# Shaping a nanobody against bacterial Protease I

A phenylalanine on a helix is the lone aromatic residue in the patch of bacterial Protease I that this nanobody faces. Nearby runs a largely hydrophobic strand, with charged residues around it. All structures and binding effects described here are computed, and only experiments could confirm them.

Target sequence: MAELAGKRVAMLLAKDFEDSEATDPKQYLETRGAEVVIVGLDRQPITGKKGTVLQPDKTIDEVTVEEFDALVIPGGGSPENLRIDDRAVAFTRAFVESGKPVAAICHGPQLLISADVLRGRTVTCVKKIRDDVKNAGAIYVDEAVVIDGNLITSRVPADLPFFDQAIAEALARVPARGD

Starting nanobody: QVQLQESGGGLVQAGGSLRLSCAASGSTSSIVYTGWYRQAPGKEREFVAGINRGGSTHYADSVKGRFTISRDNAKNTVYLQMNSLKPEDTAVYYCAVGVGLSPDVVIRGPDNYDYWGQGTQVTVSS

Modelled complex:
């Protein structure tokens, strides 16, 4: 039996994402039986900063927090494009407030800053936005993966092996969705 | 399948020192993070210090410079050296561990730990 069978993960994505920060967690979780749903701002293909093209499975208007067991937020330029969309920010805030796992890597915490959910939380991020997370009220730690409640954060692509493992472990502990 | 036993608590005068021990037994090779928490009467359990398997150490602001966390791998024991103790440090001190595969993790949420000790009382008289 695949360890993540029946788990469904939202990956919130916009243009200029860091390619490996989307594709690596997606492949890691899917190989273990999870369904990874790419959620875009519209139906257009999403191009990463290094040329990867991903087709959204759903748009932000088509999803609810209750459909998913976890949220994953890749970095690169994608969080900058997501954080200016009120729907993406509201979805992210509601997901964090649900208590289900929310994982963000690199620039991904920019979206958490806009959702105003970092006060008092311990997180990491890419060094370039360290001051931004601190000014948003977070405690910054420079480690490969930081877990505080339902928040899982990492810094850079080199952290992906640890980031992916932490997501999978958290996801395995999420109770079955009530249908 | 990890058991934790705290020791080293007691009564001490302000300005004094104590060393707490957290001895682990069972499936200890799976431990990736050990944290010390404390709980004063009527207050929530709060983070004090932590150490990951990679050797990085982390401290609450209220104890930085006074407390030092360390690990003896041969004894499967984590220590909390508490110097310059203040009456405000009076609490039950708990150790807790997170298990997994990542040696470079930090765990700050009390609900993120897999196993807890039963606690040891530290009382600092004024």
């Amino acid at each position: 039996m695949a360890e993540l069978a029946g788990k469904r993960v939202a990956m919130l994505l916009a243009k200029d994402f860091e390619d490996s920060e989307a594709t690596d967690p997606k492949q890691y979780l899917e190989t273990r039986g999870a369904e990874v749903v790419i959620v875009g701002l519209d139906r257009q293909p999403i191009t990463g900063k290094k040329g990867t093209v991903l087709q959204p499975d759903k748009t932000i208007d088509e999803v609810t927090v209750e459909e998913f067991d976890a949220l994953v937020i890749p970095g690169g330029g994608s969080p900058e494009n997501l954080r200016i969309d009120d729907r993406a920010v509201a979805f992210t805030r509601a997901f964090v407030e649900s208590g289900k796992p929310v994982a963000a890597i690199c620039h991904g915490p920019q979206l958490l800053i806009s959702a105003d959910v970092l006060r008092g939380r311990t997180v990491t991020c890419v060094k370039k936005i360290r001051d931004d997370v601190k000014n948003a009220g977070a405690i910054y730690v420079d480690e490969a993966v930081v877990i505080d409640g339902n928040l899982i954060t990492s810094r850079v692509p080199a952290d992906l092996p640890f980031f992916d493992q932490a997501i999978a472990e958290a996801l395995a502990r999420v109770p079955a969705r009530g249908d | 399948q990890v058991q934790l036993q705290e020791s080293g608590g007691g009564l001490v005068q302000a300005g004094g020192s104590l060393r707490l021990s957290c001895a682990a037994s069972g499936s200890t090779s799976s431990i990736v993070y050990t944290g010390w928490y404390r709980q004063a009467p009527g207050k929530e359990r709060e983070f004090v210090a932590g150490i990951n398997r990679g050797g990085s150490t982390h401290y609450a602001d209220s104890v930085k410079g006074r407390f030092t966390i360390s690990r003896d791998n041969a004894k499967n024991t984590v220590y909390l050296q508490m110097n310059s103790l203040k009456p405000e440090d009076t609490a039950v001190y708990y150790c807790a561990v997170g298990v997994g595969l990542s040696p470079d993790v930090v765990i700050r949420g009390p609900d993120n730990y897999d196993y807890w000790g039963q606690g040891t009382q530290v009382t600092v008289s004024s």

Numbering is sequential along each chain, with no antibody scheme. Every residue named from Thr122 upward is the target's, and all lower numbers are the binder's.

In the starting model, the binder's CDR3 loop lies along the target strand spanning Val145 to Asp148 and also reaches Phe162 and Arg173, while CDR2 meets the target's Glu143. Each trial is built on and compared with the reference, the best design so far, which is initially the starting nanobody.

## Trial 1: S56V/R108S

How would you characterise the predicted binding outcome of S56V/R108S?

Modelled binding is greatly impaired. In the reference, Ser56 of CDR2 hydrogen-bonds to the target's Glu143, while Arg108 of CDR3 rests against Thr122 and Asp148 and pairs its backbone with Ile147. The variant has no reliable placement. Valine lacks the hydroxyl and serine lacks arginine's reach, so either swap could be responsible.

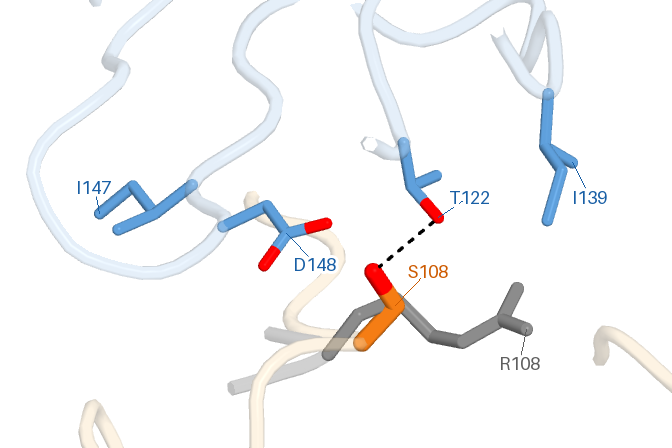
R108S beside target Thr122, Ile147 and Asp148, with the old side chain gray, the new one orange and target residues blue. These views use one predicted model apiece and draw its polar contacts as dashes; the description keeps to bonds found in a majority of the models.

## Trial 2: H58Y/S102L

Is H58Y/S102L predicted to render the binder less effective?

Yes, it is expected to bind less effectively. In CDR2, Tyr58 keeps histidine's hydrogen bond to the target's Glu143 and adds contact with Val141. In CDR3, Leu102 meets Phe162 as serine does, and also Gln165 and Ala166. These added contacts do not explain the decline.

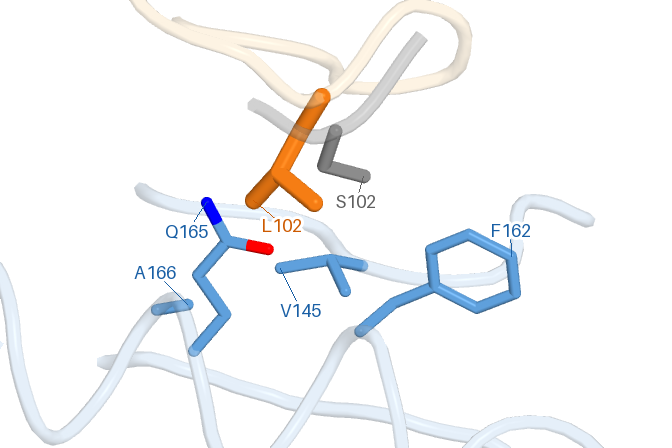
S102L beside target Phe162, Gln165 and Ala166.

## Trial 3: I107F/G109T

Is predicted binding worse or better with I107F/G109T?

Far worse. In the reference CDR3, Ile107 grazes the target's Ile147, and Gly109 skims Ile147 through Gly149. The variant's position is uncertain, but an aromatic ring may crowd this stretch, or threonine may resist a bend that glycine allows.

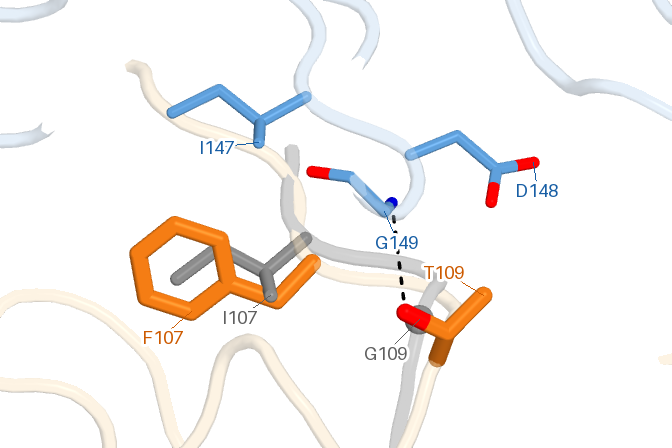
I107F/G109T near target Ile147, Asp148 and Gly149.

## Trial 4: R108S/G109E

Does R108S/G109E reduce the binder's computed affinity?

Yes, computed affinity seems to fall sharply, and no dependable complex emerges. Serine removes the long, positive side chain lying against the target's Thr122 and Asp148, while glutamate adds negative charge near that same aspartate. Lost packing and repulsion are both plausible causes.

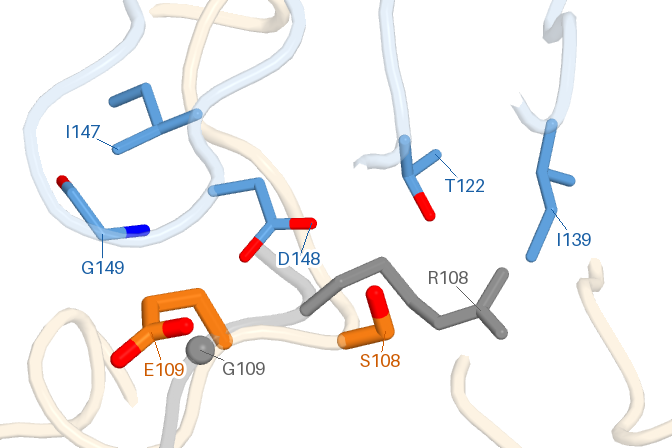
R108S/G109E laid onto the reference pose, near target Thr122, Asp148 and Gly149.

## Trial 5: V105I/N112Y

What binding outcome would you expect from V105I/N112Y?

Predicted binding is severely impaired. In the reference CDR3, Val105 sits against the target's Val145 and Ile147, while Asn112 contacts Ile147 and hydrogen-bonds to the Gly149 backbone. Both replacements are larger and may not fit, though the variant is too uncertainly placed to tell.

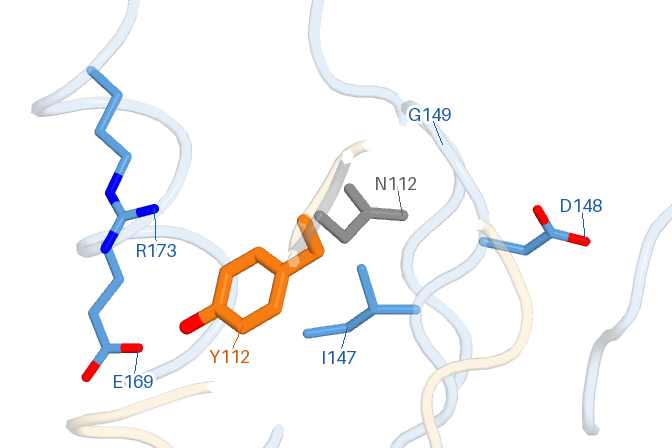
N112Y laid onto the reference pose, near target Ile147, Gly149 and Arg173.

## Trial 6: L101V/S102L

Does L101V/S102L make the modelled binder less effective?

No, it is predicted to bind about equally well, and the reference stays. In CDR3, Val101 settles against the target's Gln165, where leucine only brushes Gln165 and Glu169. Leu102 again extends contact from Phe162 to Gln165 and Ala166. Its tolerance here casts suspicion on H58Y in trial 2, without proving the case.

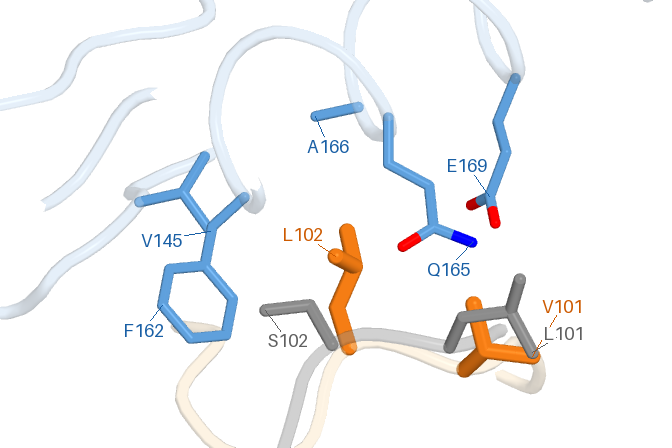
L101V/S102L beside target Phe162, Gln165, Ala166 and Glu169.

## Trial 7: V105A/R108Q

Is modelled binding worse or better with V105A/R108Q?

Much worse, with no trustworthy bound arrangement. Alanine offers less hydrophobic surface than Val105 presents to the target's Val145 and Ile147. Glutamine retains some of arginine's length but none of its charge beside Asp148. Either loss may loosen the loop.

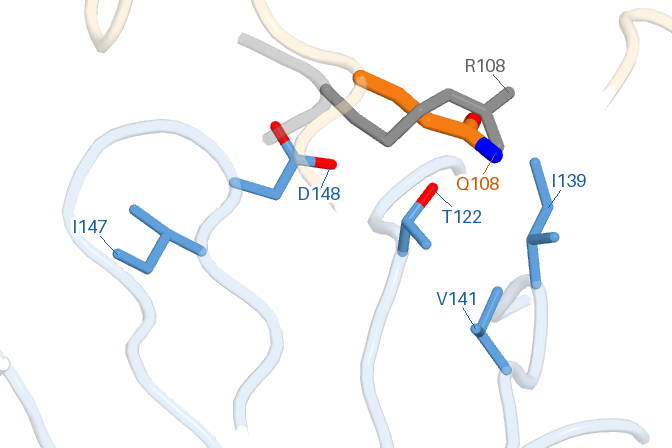
R108Q laid onto the reference pose, near target Thr122, Ile147 and Asp148.

## Trial 8: R108S/N112F

Does R108S/N112F lower predicted affinity for the target?

Yes, predicted affinity seems to drop steeply, and the binder's position is unresolved. Serine probably cannot span the target's Thr122 and Asp148 as arginine does. Phenylalanine, meanwhile, has no polar group to reproduce the hydrogen bond from Asn112 to Gly149.

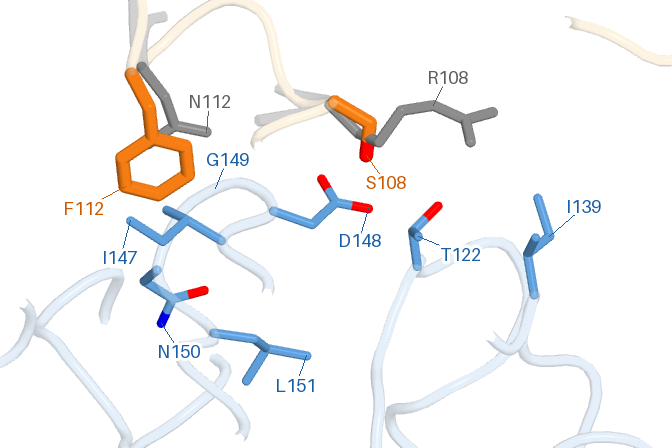
R108S/N112F laid onto the reference pose, near target Thr122, Asp148 and Gly149.

## Trial 9: L101K/V106R

How would you describe the computed effect of L101K/V106R on binding?

Computed binding is greatly impaired, leaving no credible complex. Leu101 is only lightly engaged in the reference, but Val106 of CDR3 lies against the target's Glu143 and Val146 and pairs its backbone with Val145 and Ile147. Valine favors strand geometry, which a long, charged arginine may unsettle.

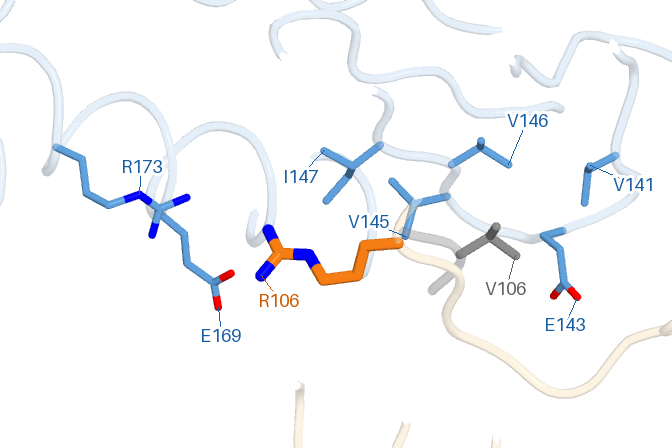
V106R near target Glu143, Val145, Val146 and Ile147.

## Trial 10: R108E/D114E

Is R108E/D114E expected to make the binder less effective?

Yes, far less effective in the prediction, with no settled placement. Glu108 puts a negative charge where arginine meets the target's Asp148, so repulsion is plausible. Glu114 keeps the charge behind CDR3's salt bridge to the target's Arg173, but its extra length could also matter.

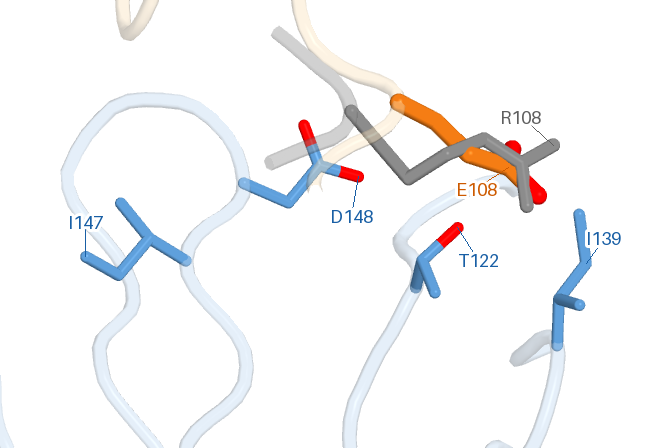
R108E laid onto the reference pose, near target Thr122, Ile147 and Asp148.

## Trial 11: D104Q/N112E

Does computed binding get worse or better with D104Q/N112E?

Far worse, and the new contacts cannot be read reliably. Asp104 of CDR3 only skirts the target's Glu143 to Val145 and Phe162, whereas Asn112 hydrogen-bonds to Gly149. Glutamate's side chain cannot donate such a bond and brings negative charge near Asp148, making N112E the likelier, though unproven, cause.

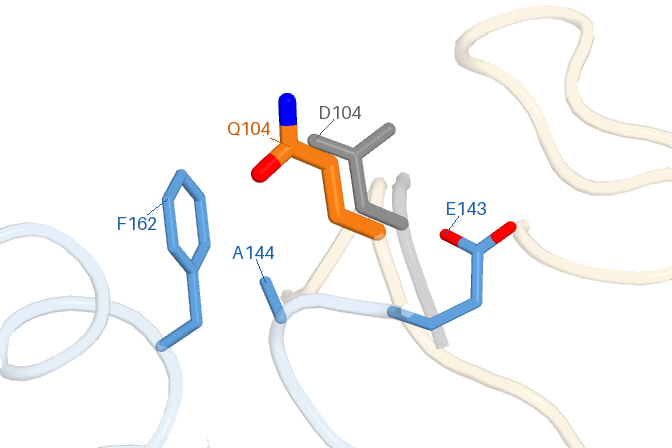
D104Q beside target Glu143, Ala144 and Phe162.

## Trial 12: L101K/D114Q

Does L101K/D114Q reduce modelled affinity?

No, modelled affinity seems steady, so the reference stands. Lys101 turns leucine's glancing contacts into packing against the target's Gln165 and a hydrogen bond from its own backbone to Glu169. Gln114 gives up the salt bridge and merely grazes Arg173, and Ser56 loses its bond to Glu143. Gains may offset losses, or these contacts may count for little. Tolerance of Lys101 also points toward V106R as the trouble in trial 9.

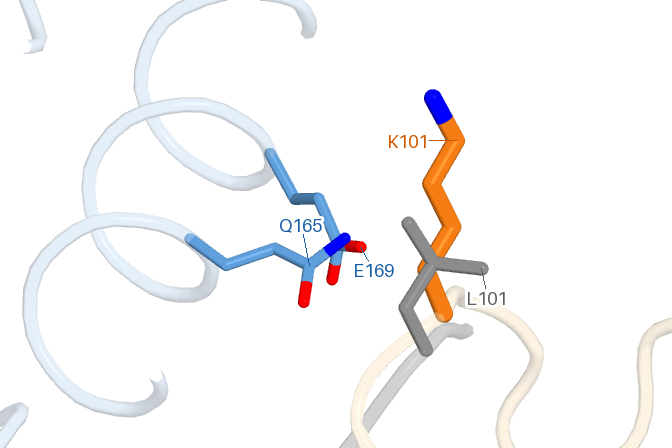
L101K beside target Gln165 and Glu169.

## Trial 13: V106I/N112T

How would you characterise predicted binding after V106I/N112T?

It is severely impaired, and the model finds no convincing fit. Isoleucine adds just one carbon where Val106 meets the target's Glu143 and Val146, and threonine stays polar but may not reach Gly149 as asparagine does. At least one of these positions appears to need a precise shape.

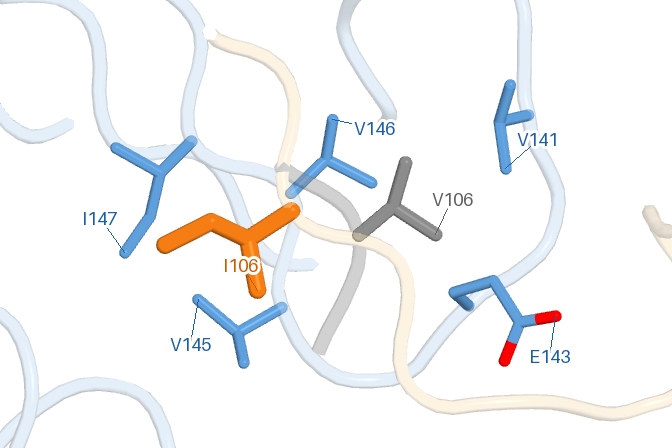
V106I near target Glu143, Val145, Val146 and Ile147.

## Trial 14: P103E/I107L

Does P103E/I107L render the binder less effective in the model?

No, it is predicted to bind more effectively, and it becomes the reference. Leu107 nestles against the target's Ile147, which isoleucine only brushes. Elsewhere in CDR3, Glu103 loses proline's contact with Phe162 and finds no lasting partner, and Ser102 also eases off that ring. Leucine's different branching may suit the hydrophobic strand, or removing proline may relax the loop; the trial cannot separate the two.

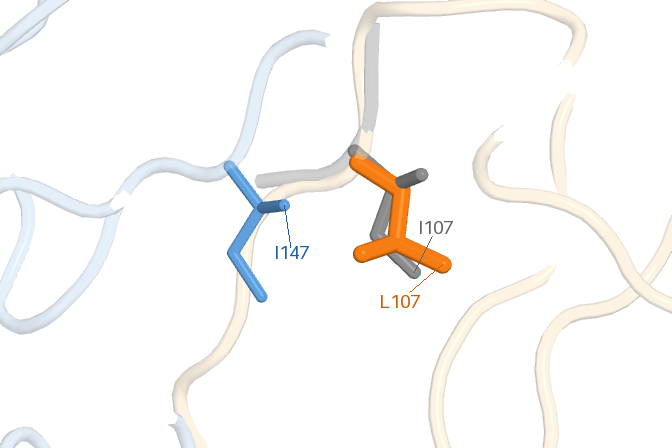
I107L beside target Ile147.

## Trial 15: S102R/G109N

Is binding expected to be worse or better with S102R/G109N?

Far worse, by prediction, with no well-defined complex. In the new reference, Ser102 lightly meets the target's Phe162, Gln165 and Glu169, and Gly109 still skims Ile147 through Gly149. Such faint contacts explain little, though arginine's bulk or the loss of glycine's flexibility could distort the loop.

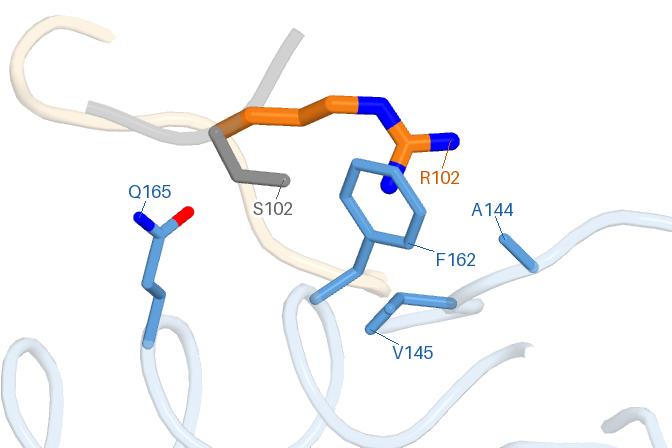
S102R laid onto the reference pose, near target Val145, Phe162 and Gln165.

## Trial 16: D104G/P110V

Does D104G/P110V reduce the binder's predicted affinity?

No, predicted affinity seems to increase, and both swaps join the reference. Asp104 rests against the target's Phe162 in the preceding design, whereas Gly104 forms a backbone hydrogen bond with Val145, extending the strand pairing. Shedding a negative charge near Glu143 may also help, a benefit N112E could have masked in trial 11. Neither proline nor valine at CDR3 position 110 holds a target contact, but that swap could act through loop shape.

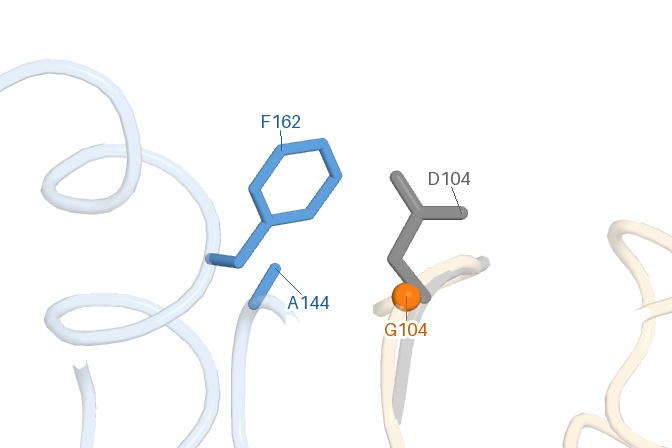
D104G beside target Ala144 and Phe162.

## Trial 17: L101V/R108H

What is the modelled binding outcome of L101V/R108H?

Predicted binding is greatly impaired. His108 keeps arginine's contacts with the target's Thr122, Asp148 and Ile147, but Val101 loses the backbone hydrogen bond that Leu101 now makes to Glu169, and Val105 slips off Ile147. Since L101V is tolerated in trial 6, weaker attraction between a mostly neutral histidine and Asp148 is a reasonable guess, although the loop has changed since then.

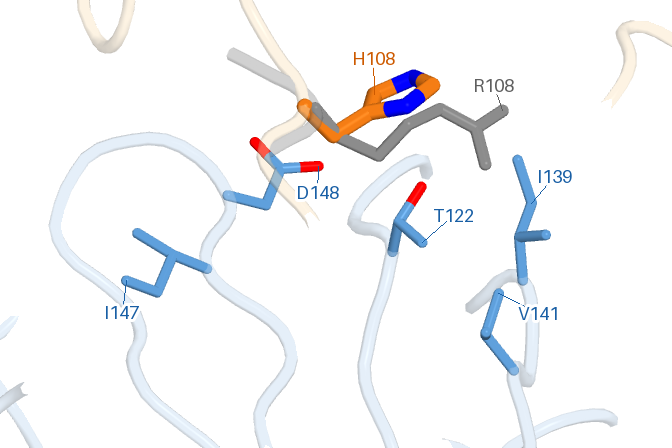
R108H near target Thr122, Ile147 and Asp148.

## Trial 18: S56E/G104K

Is S56E/G104K predicted to leave the binder less effective?

No, it is expected to be about equally effective, and neither swap is kept. Glu56 presses against the target's Glu143, which serine now only grazes, but brings like charges together. Lys104 trades glycine's backbone bond with Val145 for packing against Ala144 and Phe162. That bond therefore looks replaceable, and removing aspartate may be what glycine and lysine usefully share.

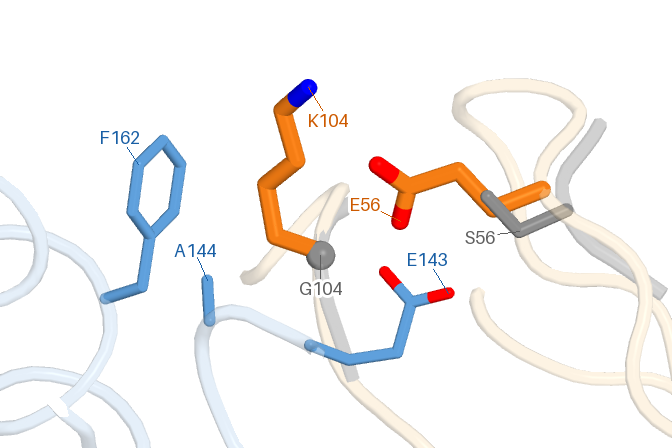
S56E/G104K beside target Glu143, Ala144 and Phe162.

## The resulting design

The best design comes from trial 16 and carries P103E/D104G/I107L/P110V. It is predicted to bind far better than the starting nanobody, with moderate confidence in the modelled interface.

Final sequence: QVQLQESGGGLVQAGGSLRLSCAASGSTSSIVYTGWYRQAPGKEREFVAGINRGGSTHYADSVKGRFTISRDNAKNTVYLQMNSLKPEDTAVYYCAVGVGLSEGVVLRGVDNYDYWGQGTQVTVSS

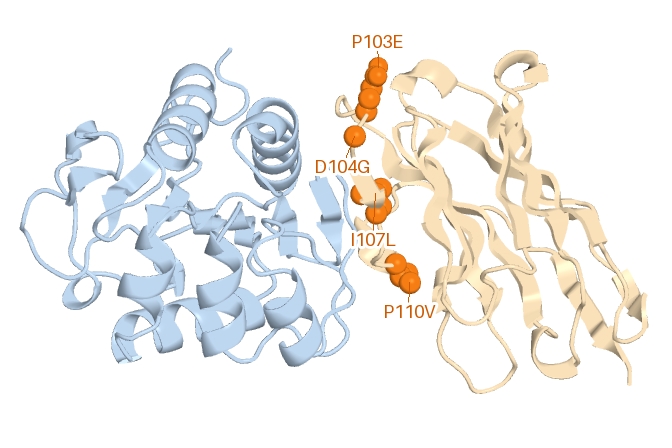
The final complex, with the target pale blue, the binder pale orange and side chains that differ from the start as orange spheres.

## What this target wants from a binder

The predictions favor a CDR3 that pairs its backbone with the target's Val145 and Ile147, here through binder Gly104, Val106 and Arg108. Modest aliphatic side chains suit this stretch: Val105 and Leu107 against Ile147, and Val106 against Val146. The models also favor a long, positive Arg108 beside Asp148, a flexible Gly109, and the Asn112 amide bonding to Gly149. Every trial that changes binder position 105, 106, 108, 109 or 112 is predicted to bind far worse, although paired swaps leave individual blame uncertain.

Around this core, binder His58 hydrogen-bonds to Glu143, the backbones of Val99 and Leu101 bond to Arg173 and Glu169 respectively, and Asp114 forms a salt bridge with Arg173. Positions 56, 101, 102, 104 and 114 each accept an alternative in at least one pairing, and extra packing around the target's Phe162 brings no evident gain. The predictions favor preserving the fit along the strand, and avoiding added bulk at 105, 106, 109 and 112 or acidic side chains near the target's Asp148.